Substitutions in a nanobody against a DUF86 protein

The target was a DUF86 domain-containing protein from the Bacteroidota/Chlorobiota group.

Target sequence: MGKTVRFFLEHMLDQTGYLIEASRGMTKADFLADRTLRLAFERSLEIIGEAVAKIDDDFKAAHPDIPWRKMRGMRNVVAHVYWEVDHDILWHVVQHDVPVLHEQLKAVLASL

Starting nanobody, numbered sequentially: EVQLVESGGGLVQAGGSLRLSCVASGIPVEDAMIAWYRQPPGNERDWVATILRELLKYADSVKGRFTVSRDNAKNTLYLQMNSLEPEDTATYYCWDVWLDIWGQGTLVTVSS

This is the structural model for those sequences.
Amino acid sequence: MGKTVRFFLEHMLDQTGYLIEASRGMTKADFLADRTLRLAFERSLEIIGEAVAKIDDDFKAAHPDIPWRKMRGMRNVVAHVYWEVDHDILWHVVQHDVPVLHEQLKAVLASL
Amino acid sequence: EVQLVESGGGLVQAGGSLRLSCVASGIPVEDAMIAWYRQPPGNERDWVATILRELLKYADSVKGRFTVSRDNAKNTLYLQMNSLEPEDTATYYCWDVWLDIWGQGTLVTVSS
């Protein structure tokens, strides 16, 4: 088990935790005005997707209630418009999808 | 088993209208992040529109002419295309951004 499923799940949890904490109390207008923060949020979604790719298929099959493909697809939010990232969608995903994924990651880690 | 199937393409005169359908199976479209892309003959795929929950985003080239809508009961997305121009000639695809799944496409030809 070298670098294990736990290692990757903990990295994903760190990224979702960052997104939640960094956006706490922030308005959408503040987010849209902060280019450095937007780039950080984009990178965090990419890291989540990259980490999922390192988790073996047998583990994913044993946890079918976890949306592995959706977590993998977090990077596609950043890349689906080649020349520009849609920051409204990025903000929406961080506000509505990330907190659910964060709780799902905590639950899987607790079950190990 | 998650599939997207586009339909509604055809030949239309400039200034005309068409409605494309993207029928999903294996996932509910209500919570999906779906994008419409088009590929003009001999060219790259271009982004057209994205729907995520209540968020609707359009490429500048189609704003005011194209409208995305969702029918959750039929598990179907629609792309209503009005005031069609010859430059709109392309194969139109729907893409599930989360799951990274593409439909097979439907051809739209706009004649002058």
């Amino acid at each position: 088990m070298g670098k294990t499923v736990r290692f990757f799940l903990e990295h994903m949890l760190d990224q979702t935790g960052y997104l939640i904490e960094a956006s706490r109390g922030m308005t959408k207008a503040d987010f849209l005005a902060d280019r450095t923060l937007r780039l950080a949020f984009e990178r965090s979604l990419e890291i989540i997707g990259e980490a999922v790719a390192k988790i073996d298929d047998d583990f994913k099959a044993a946890h079918p209630d976890i949306p592995w493909r959706k977590m993998r697809g977090m990077r596609n939010v950043v890349a689906h418009v080649y020349w520009e990232v849609d920051h409204d969608i990025l903000w929406h995903v961080v506000q509505h999808d990330v907190p659910v994924l964060h709780e799902q990651l905590k639950a899987v880690l607790a079950s190990l | 088993e998650v599939q997207l199937v586009e339909s509604g393409g055809g030949l239309v005169q400039a200034g005309g209208s068409l409605r494309l359908s993207c029928v999903a199976s294996g996932i509910p479209v209500e919570d999906a992040m779906i994008a419409w892309y088009r590929q003009p003959p001999g060219n790259e795929r271009d982004w057209v529109a994205t729907i995520l929950r209540e968020l609707l985003k359009y490429a500048d080239s189609v704003k005011g002419r194209f409208t995305v809508s969702r029918d959750n009961a039929k598990n179907t997305l629609y792309l209503q295309m009005n005031s069609l121009e010859p430059e709109d000639t392309a194969t139109y695809y729907c893409w599930d951004v989360w799951l990274d799944i593409w439909g097979q496409g439907t051809l739209v030809t706009v004649s002058s």

Every structure and binding outcome here was computed, not measured.

Trial 1. W98E replaced a CDR3 tryptophan that lay against the target's Lys70, Met74, Val77, Val93 and Asp97. Computationally, the variant bound less well than its parent, the starting design, and was dropped. Glu98 formed a salt bridge with Lys70, but lost the hydrophobic contacts and sat near the negative Asp97. The ion pair probably could not replace the ring's broad packing.

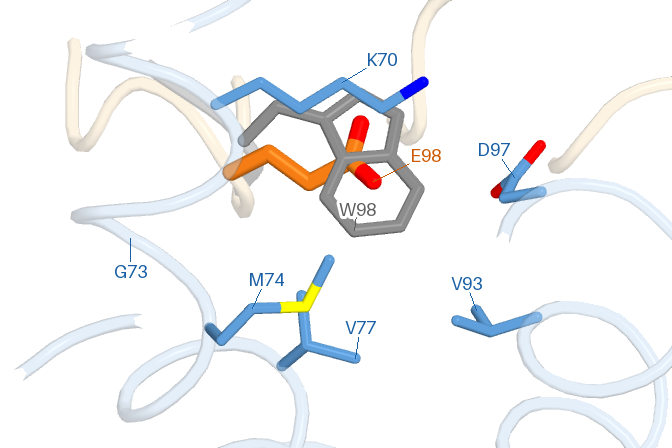
W98E near target Lys70, Met74, Val77 and Asp97, with the old side chain gray, the new one orange and target residues blue. In every panel, a dashed line is a polar contact in that particular model; the text goes by what most predictions agree on, which may be fewer bonds.

Trial 2. D100T changed a CDR3 aspartate that only grazed the target's Asn76. The model left the interface about as strong as before, so the parent stayed. Thr100 hydrogen-bonded to Asn76, while the binder's Leu55 lost contact with target Asp88. A new hydrogen bond need not bring a net gain.

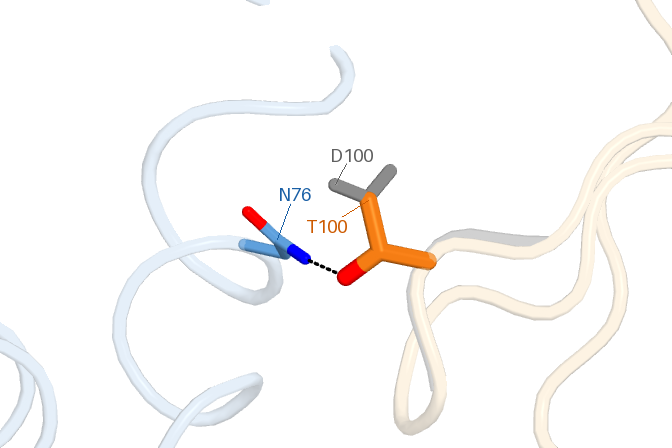
D100T beside target Asn76.

Trial 3. D100N gave the same aspartate, at the edge of target Asn76, a neutral amide. The target was predicted to find this variant a tighter partner, and it became the parent. Asn100 still only grazed Asn76, so the contacts did not explain the gain. Nor did charge removal alone, since threonine was also neutral.

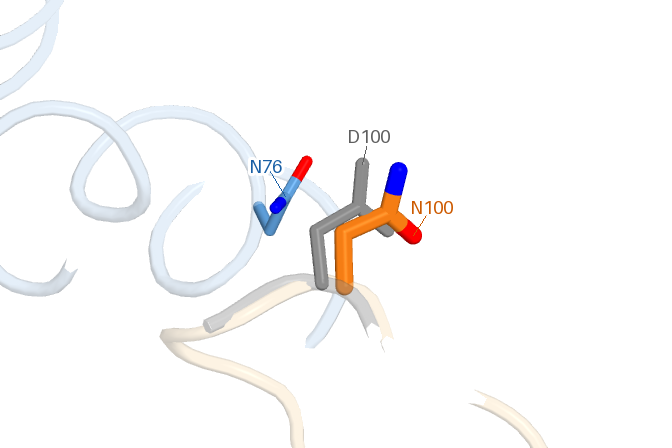
D100N beside target Asn76.

Trial 4. T50R+L52V+E54I+L99F altered CDR2 and CDR3. Thr50 had touched target His80 and Ile89, Leu52 and, faintly, Glu54 had met target His92, and Leu99 had held target Arg69. The predicted effect on binding was strongly negative, and the set was discarded. The nanobody could not be placed reliably, leaving no contacts to interpret.

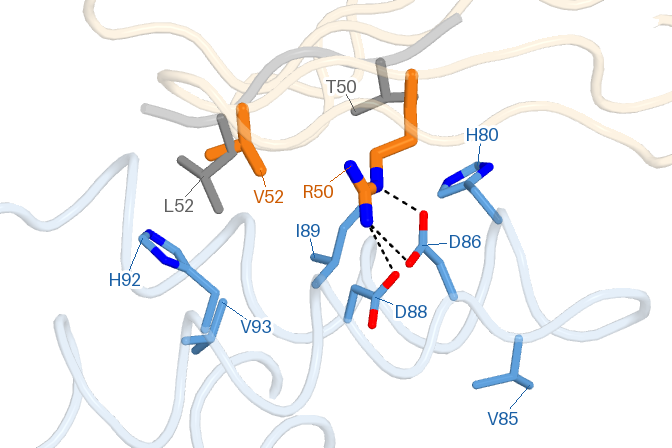
T50R+L52V near target His80, Ile89 and His92.

Trial 5. R53H+E54H+V97N+W98D changed the same loops. Arg53 had bonded to target His92 and Asp97, Glu54 had brushed His92, Val97 had touched target Asn76, Val77 and His80, and Trp98 had covered target Lys70, Val77 and Asp97. These substitutions sharply reduced predicted binding and were dropped. His53 kept the hydrogen bond but not the salt bridge, and neither Asn97 nor Asp98 packed against Val77. Both losses plausibly contributed.

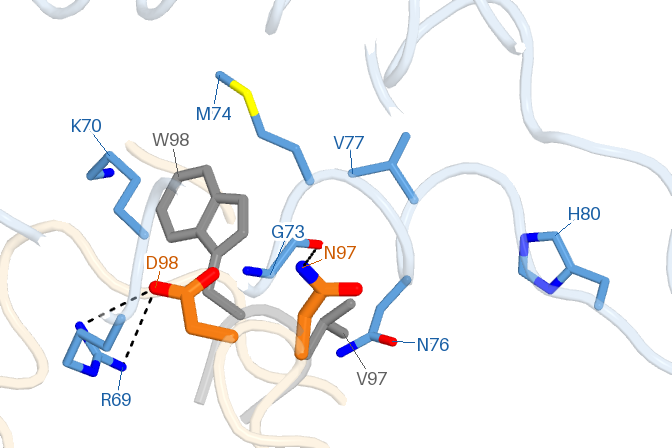
V97N+W98D near target Arg69, Lys70, Asn76 and Val77.

Trial 6. V29I enlarged a CDR1 residue with no consistent target contact. Computationally, the variant bound comparably to the parent, which was retained. Ile29 also made no lasting contact, which probably explained the indifference.

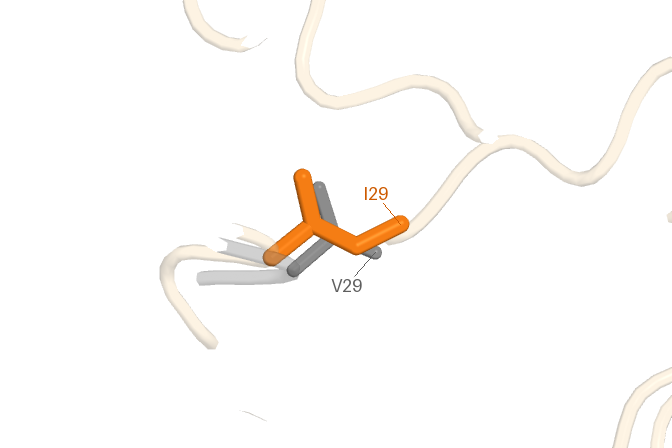
V29I, with no target residue close enough to draw.

Trial 7. A35K+R53S+W95M involved every CDR. Ala35 had skimmed target His80, Arg53 had bonded to target His92 and Asp97, and Trp95 had rested on target Asn76 and His80. The model indicated a much weaker interface, so the parent stayed. Lys35 and Met95 made no stable contact, and Ser53 scarcely reached His92. Losing both a salt bridge and aromatic packing was the likely cost.

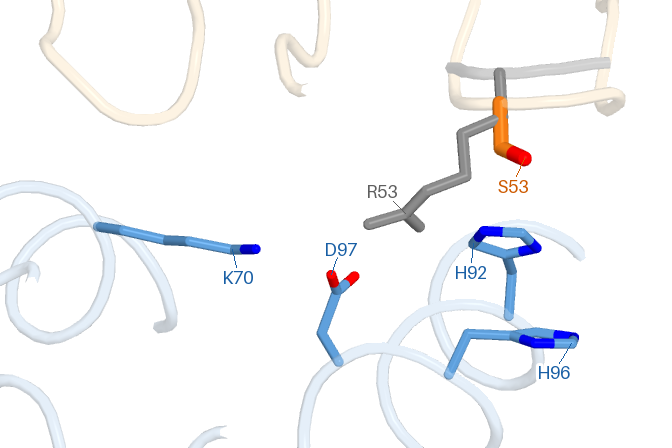
R53S near target Lys70, His92 and Asp97.

Trial 8. M33F+R53N+L99Q replaced CDR1's Met33, which touched target Ile89, along with Arg53 at target His92 and Asp97 and Leu99 at target Arg69. The variant was predicted to be a looser partner and was set aside. Phe33 added contact with target His80 and Asn53 still bonded to His92, but the Asp97 salt bridge and the backbone hydrogen bond to Arg69 disappeared. Those losses may have outweighed the added packing.

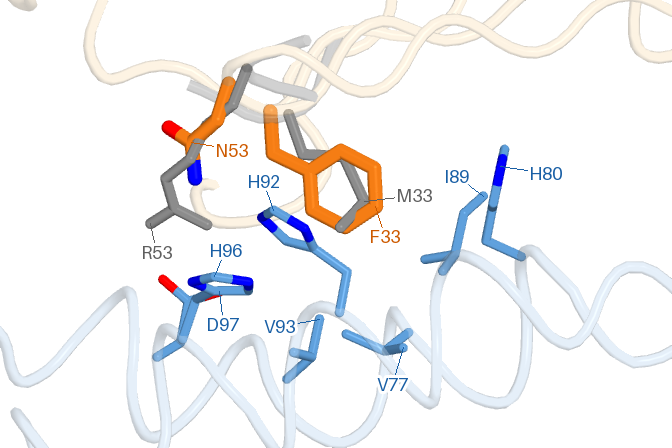
M33F+R53N near target His80, Ile89, His92 and Asp97.

Trial 9. M33H+T50Y+L99V changed Met33 and Thr50, both against target Ile89, and Leu99 at target Arg69. Thr50 had also hydrogen-bonded to target His80. The computed effect was strongly negative, and nothing was kept. His33 and Val99 preserved their predecessors' contacts, but Tyr50 bonded to target Asp86 instead, and the binder's framework residues Tyr37 and Trp47 lost some packing. The bulky tyrosine may have displaced that face, though it was never tested alone.

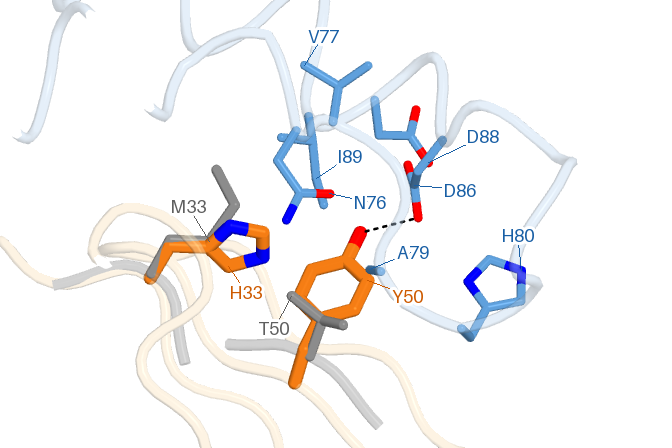
M33H+T50Y near target His80, Asp86 and Ile89.

Trial 10. D31Y+M33I+E54T+L99F replaced Asp31, which had no regular partner, Met33 at target Ile89, Glu54 at the fringe of target His92, and Leu99 at target Arg69. The combination greatly reduced modelled binding and was rejected. No dependable binding arrangement emerged. Trial 4 had shared both L99F and this result, making that substitution a suspect without isolating it.

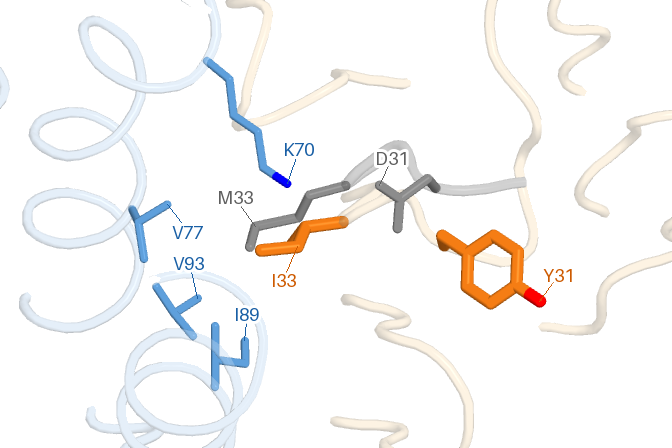
D31Y+M33I near target Lys70, Val77, Ile89 and Val93.

Trial 11. V97A shortened a CDR3 valine that nestled against target Asn76, Val77 and His80. Computationally, the variant bound less well than the parent and was not adopted. Ala97 kept the backbone hydrogen bond to Asn76 but lost the packing, suggesting that valine's methyl groups filled useful space in this parent.

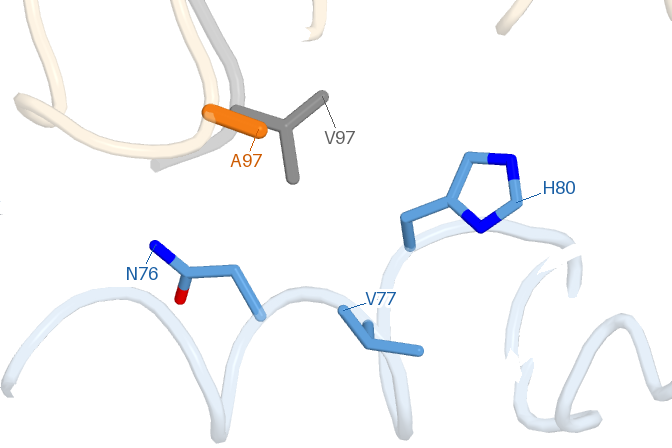
V97A near target Asn76, Val77 and His80.

Trial 12. I101P replaced a CDR3 isoleucine that leaned on target Arg69. The model reported a weaker interface, and isoleucine stayed. Pro101 had no persistent target contact. Lost packing along arginine's aliphatic stem, or proline's restricted backbone, could have been responsible.

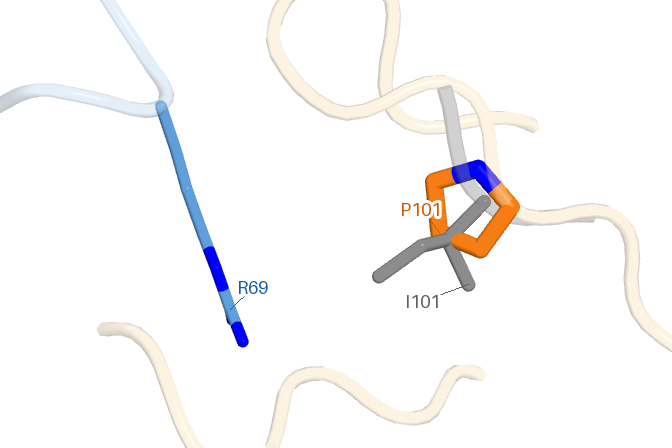
I101P beside target Arg69.

Trial 13. V29I+K57Y+L99G changed the noncontacting Val29, Leu99 at target Arg69, and CDR2's Lys57, which had salt-bridged to target Asp86 and Asp88 and touched target Val85 and Ile89. The variant was predicted to be a tighter partner and became the parent. Tyr57 gave up the salt bridges but lay across Val85, Asp88 and Ile89, hydrogen-bonding to Asp88. Gly99 hardly reached Arg69, which now met the binder's Ile27 and Trp98 and paired with its Asp96. Tyrosine may have suited its partly hydrophobic patch, and glycine may have made room around Arg69, but their contributions were not separated.

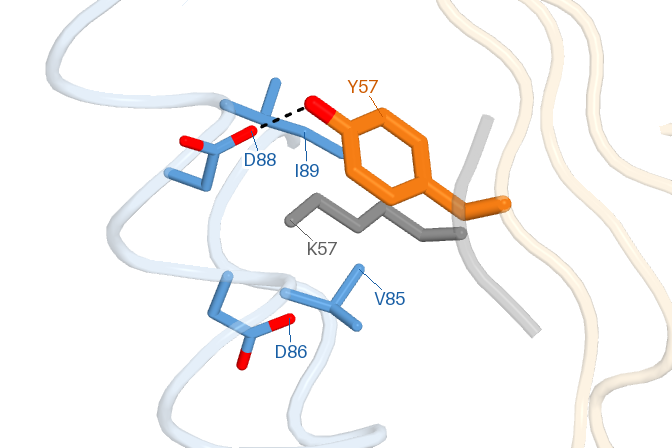
K57Y near target Val85, Asp86, Asp88 and Ile89.

Trial 14. I27E+E30D+I34V+V97A altered CDR1 and CDR3. Ile27 had touched target Arg69 and Val97 target Asn76, while Glu30 and Ile34 had no steady partners. The predicted effect was positive, and all four were carried forward. Glu27 formed a salt bridge with Arg69, the binder's Pro28 backbone bonded to that arginine, and its Asp31 paired with target Lys70, despite nearing target Asp97. Asp30 and Val34 stayed off the interface, and Ala97 kept only its backbone bond. Better charge matching was a plausible cause. V97A had hurt alone, but in this parent valine had less packing to lose.

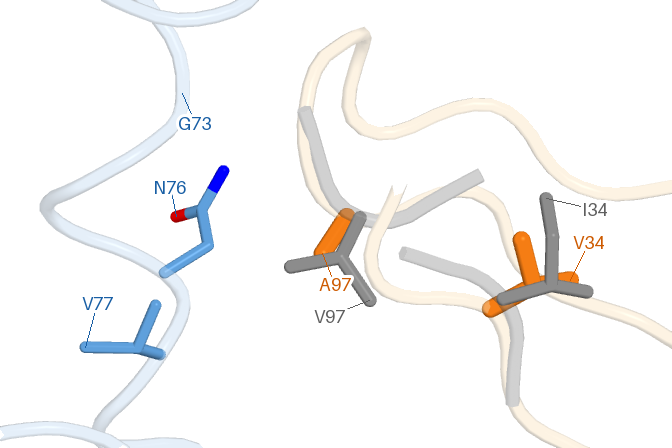
I34V+V97A with target Gly73, Asn76 and Val77.

Trial 15. L55N replaced a CDR2 leucine resting on target His92. It did not appreciably alter predicted binding, so the parent stayed. Asn55 kept the contact and added a hydrogen bond, and the binder's Leu52 also met His92. The cost of stripping water from the amide may have offset these gains.

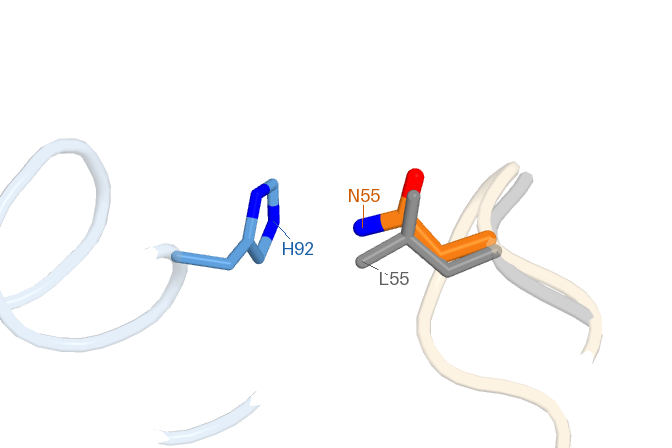
L55N beside target His92.

Trial 16. I29V+A97V+G99L restored starting residues where Ile29 and Gly99 had brushed target Arg69 and Ala97 had bonded to target Asn76. Computationally, the variant bound less well than the parent and was dropped. Val29 made no steady contact, while Val97 and Leu99 regained packing. However, Arg69 lost its contacts with the binder's Val2 and Pro28, consistent with leucine crowding the arrangement around it, though no substitution was isolated.

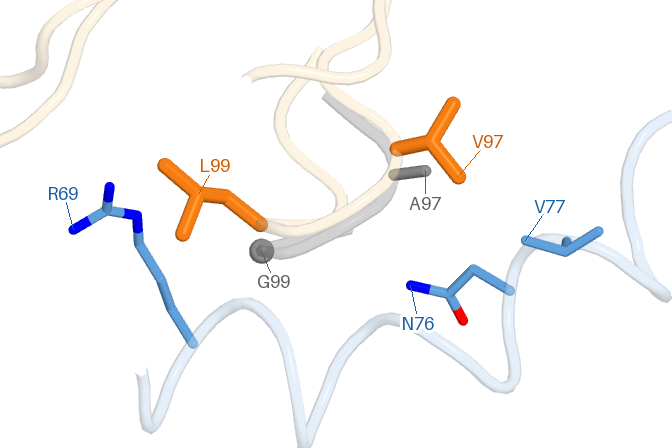
A97V+G99L near target Arg69, Asn76 and Val77.

The best design came from trial 14 and carried I27E+V29I+E30D+I34V+K57Y+V97A+L99G+D100N. It was predicted to bind far better than the start, with a confidently modelled interface.

Final sequence: EVQLVESGGGLVQAGGSLRLSCVASGEPIDDAMVAWYRQPPGNERDWVATILRELLYYADSVKGRFTVSRDNAKNTLYLQMNSLEPEDTATYYCWDAWGNIWGQGTLVTVSS

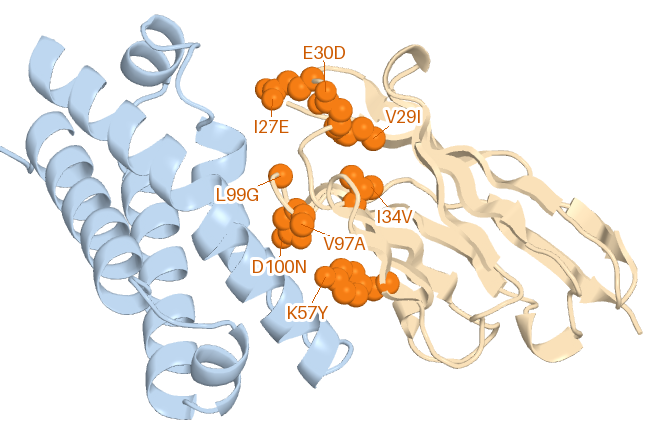
The final complex, with the target pale blue, the binder pale orange and side chains that differ from the start as orange spheres.

The predictions favored acidic binder residues facing the target's basic patch: Glu27 and Asp96 at Arg69, and Asp31 at Lys70. They favored large aromatics on the target's helices, with binder Trp98 across Met74 and Val77, Trp95 against Asn76 and Ala79, and Tyr57 over Val85 and Ile89. The binder's Met33 and Trp47 added hydrophobic packing, and its Arg53 supplied a long, positive side chain reaching target Asp97. Binder Asn100 was the only gain isolated by a single substitution, while Gly99 succeeded as part of a group.

The predictions disfavored an acid at binder position 98, proline at 101, and trimming position 97 while it packed broadly. Combinations that removed Arg53, enlarged Thr50 or introduced Phe99 also fared poorly, although the blame within each remained uncertain.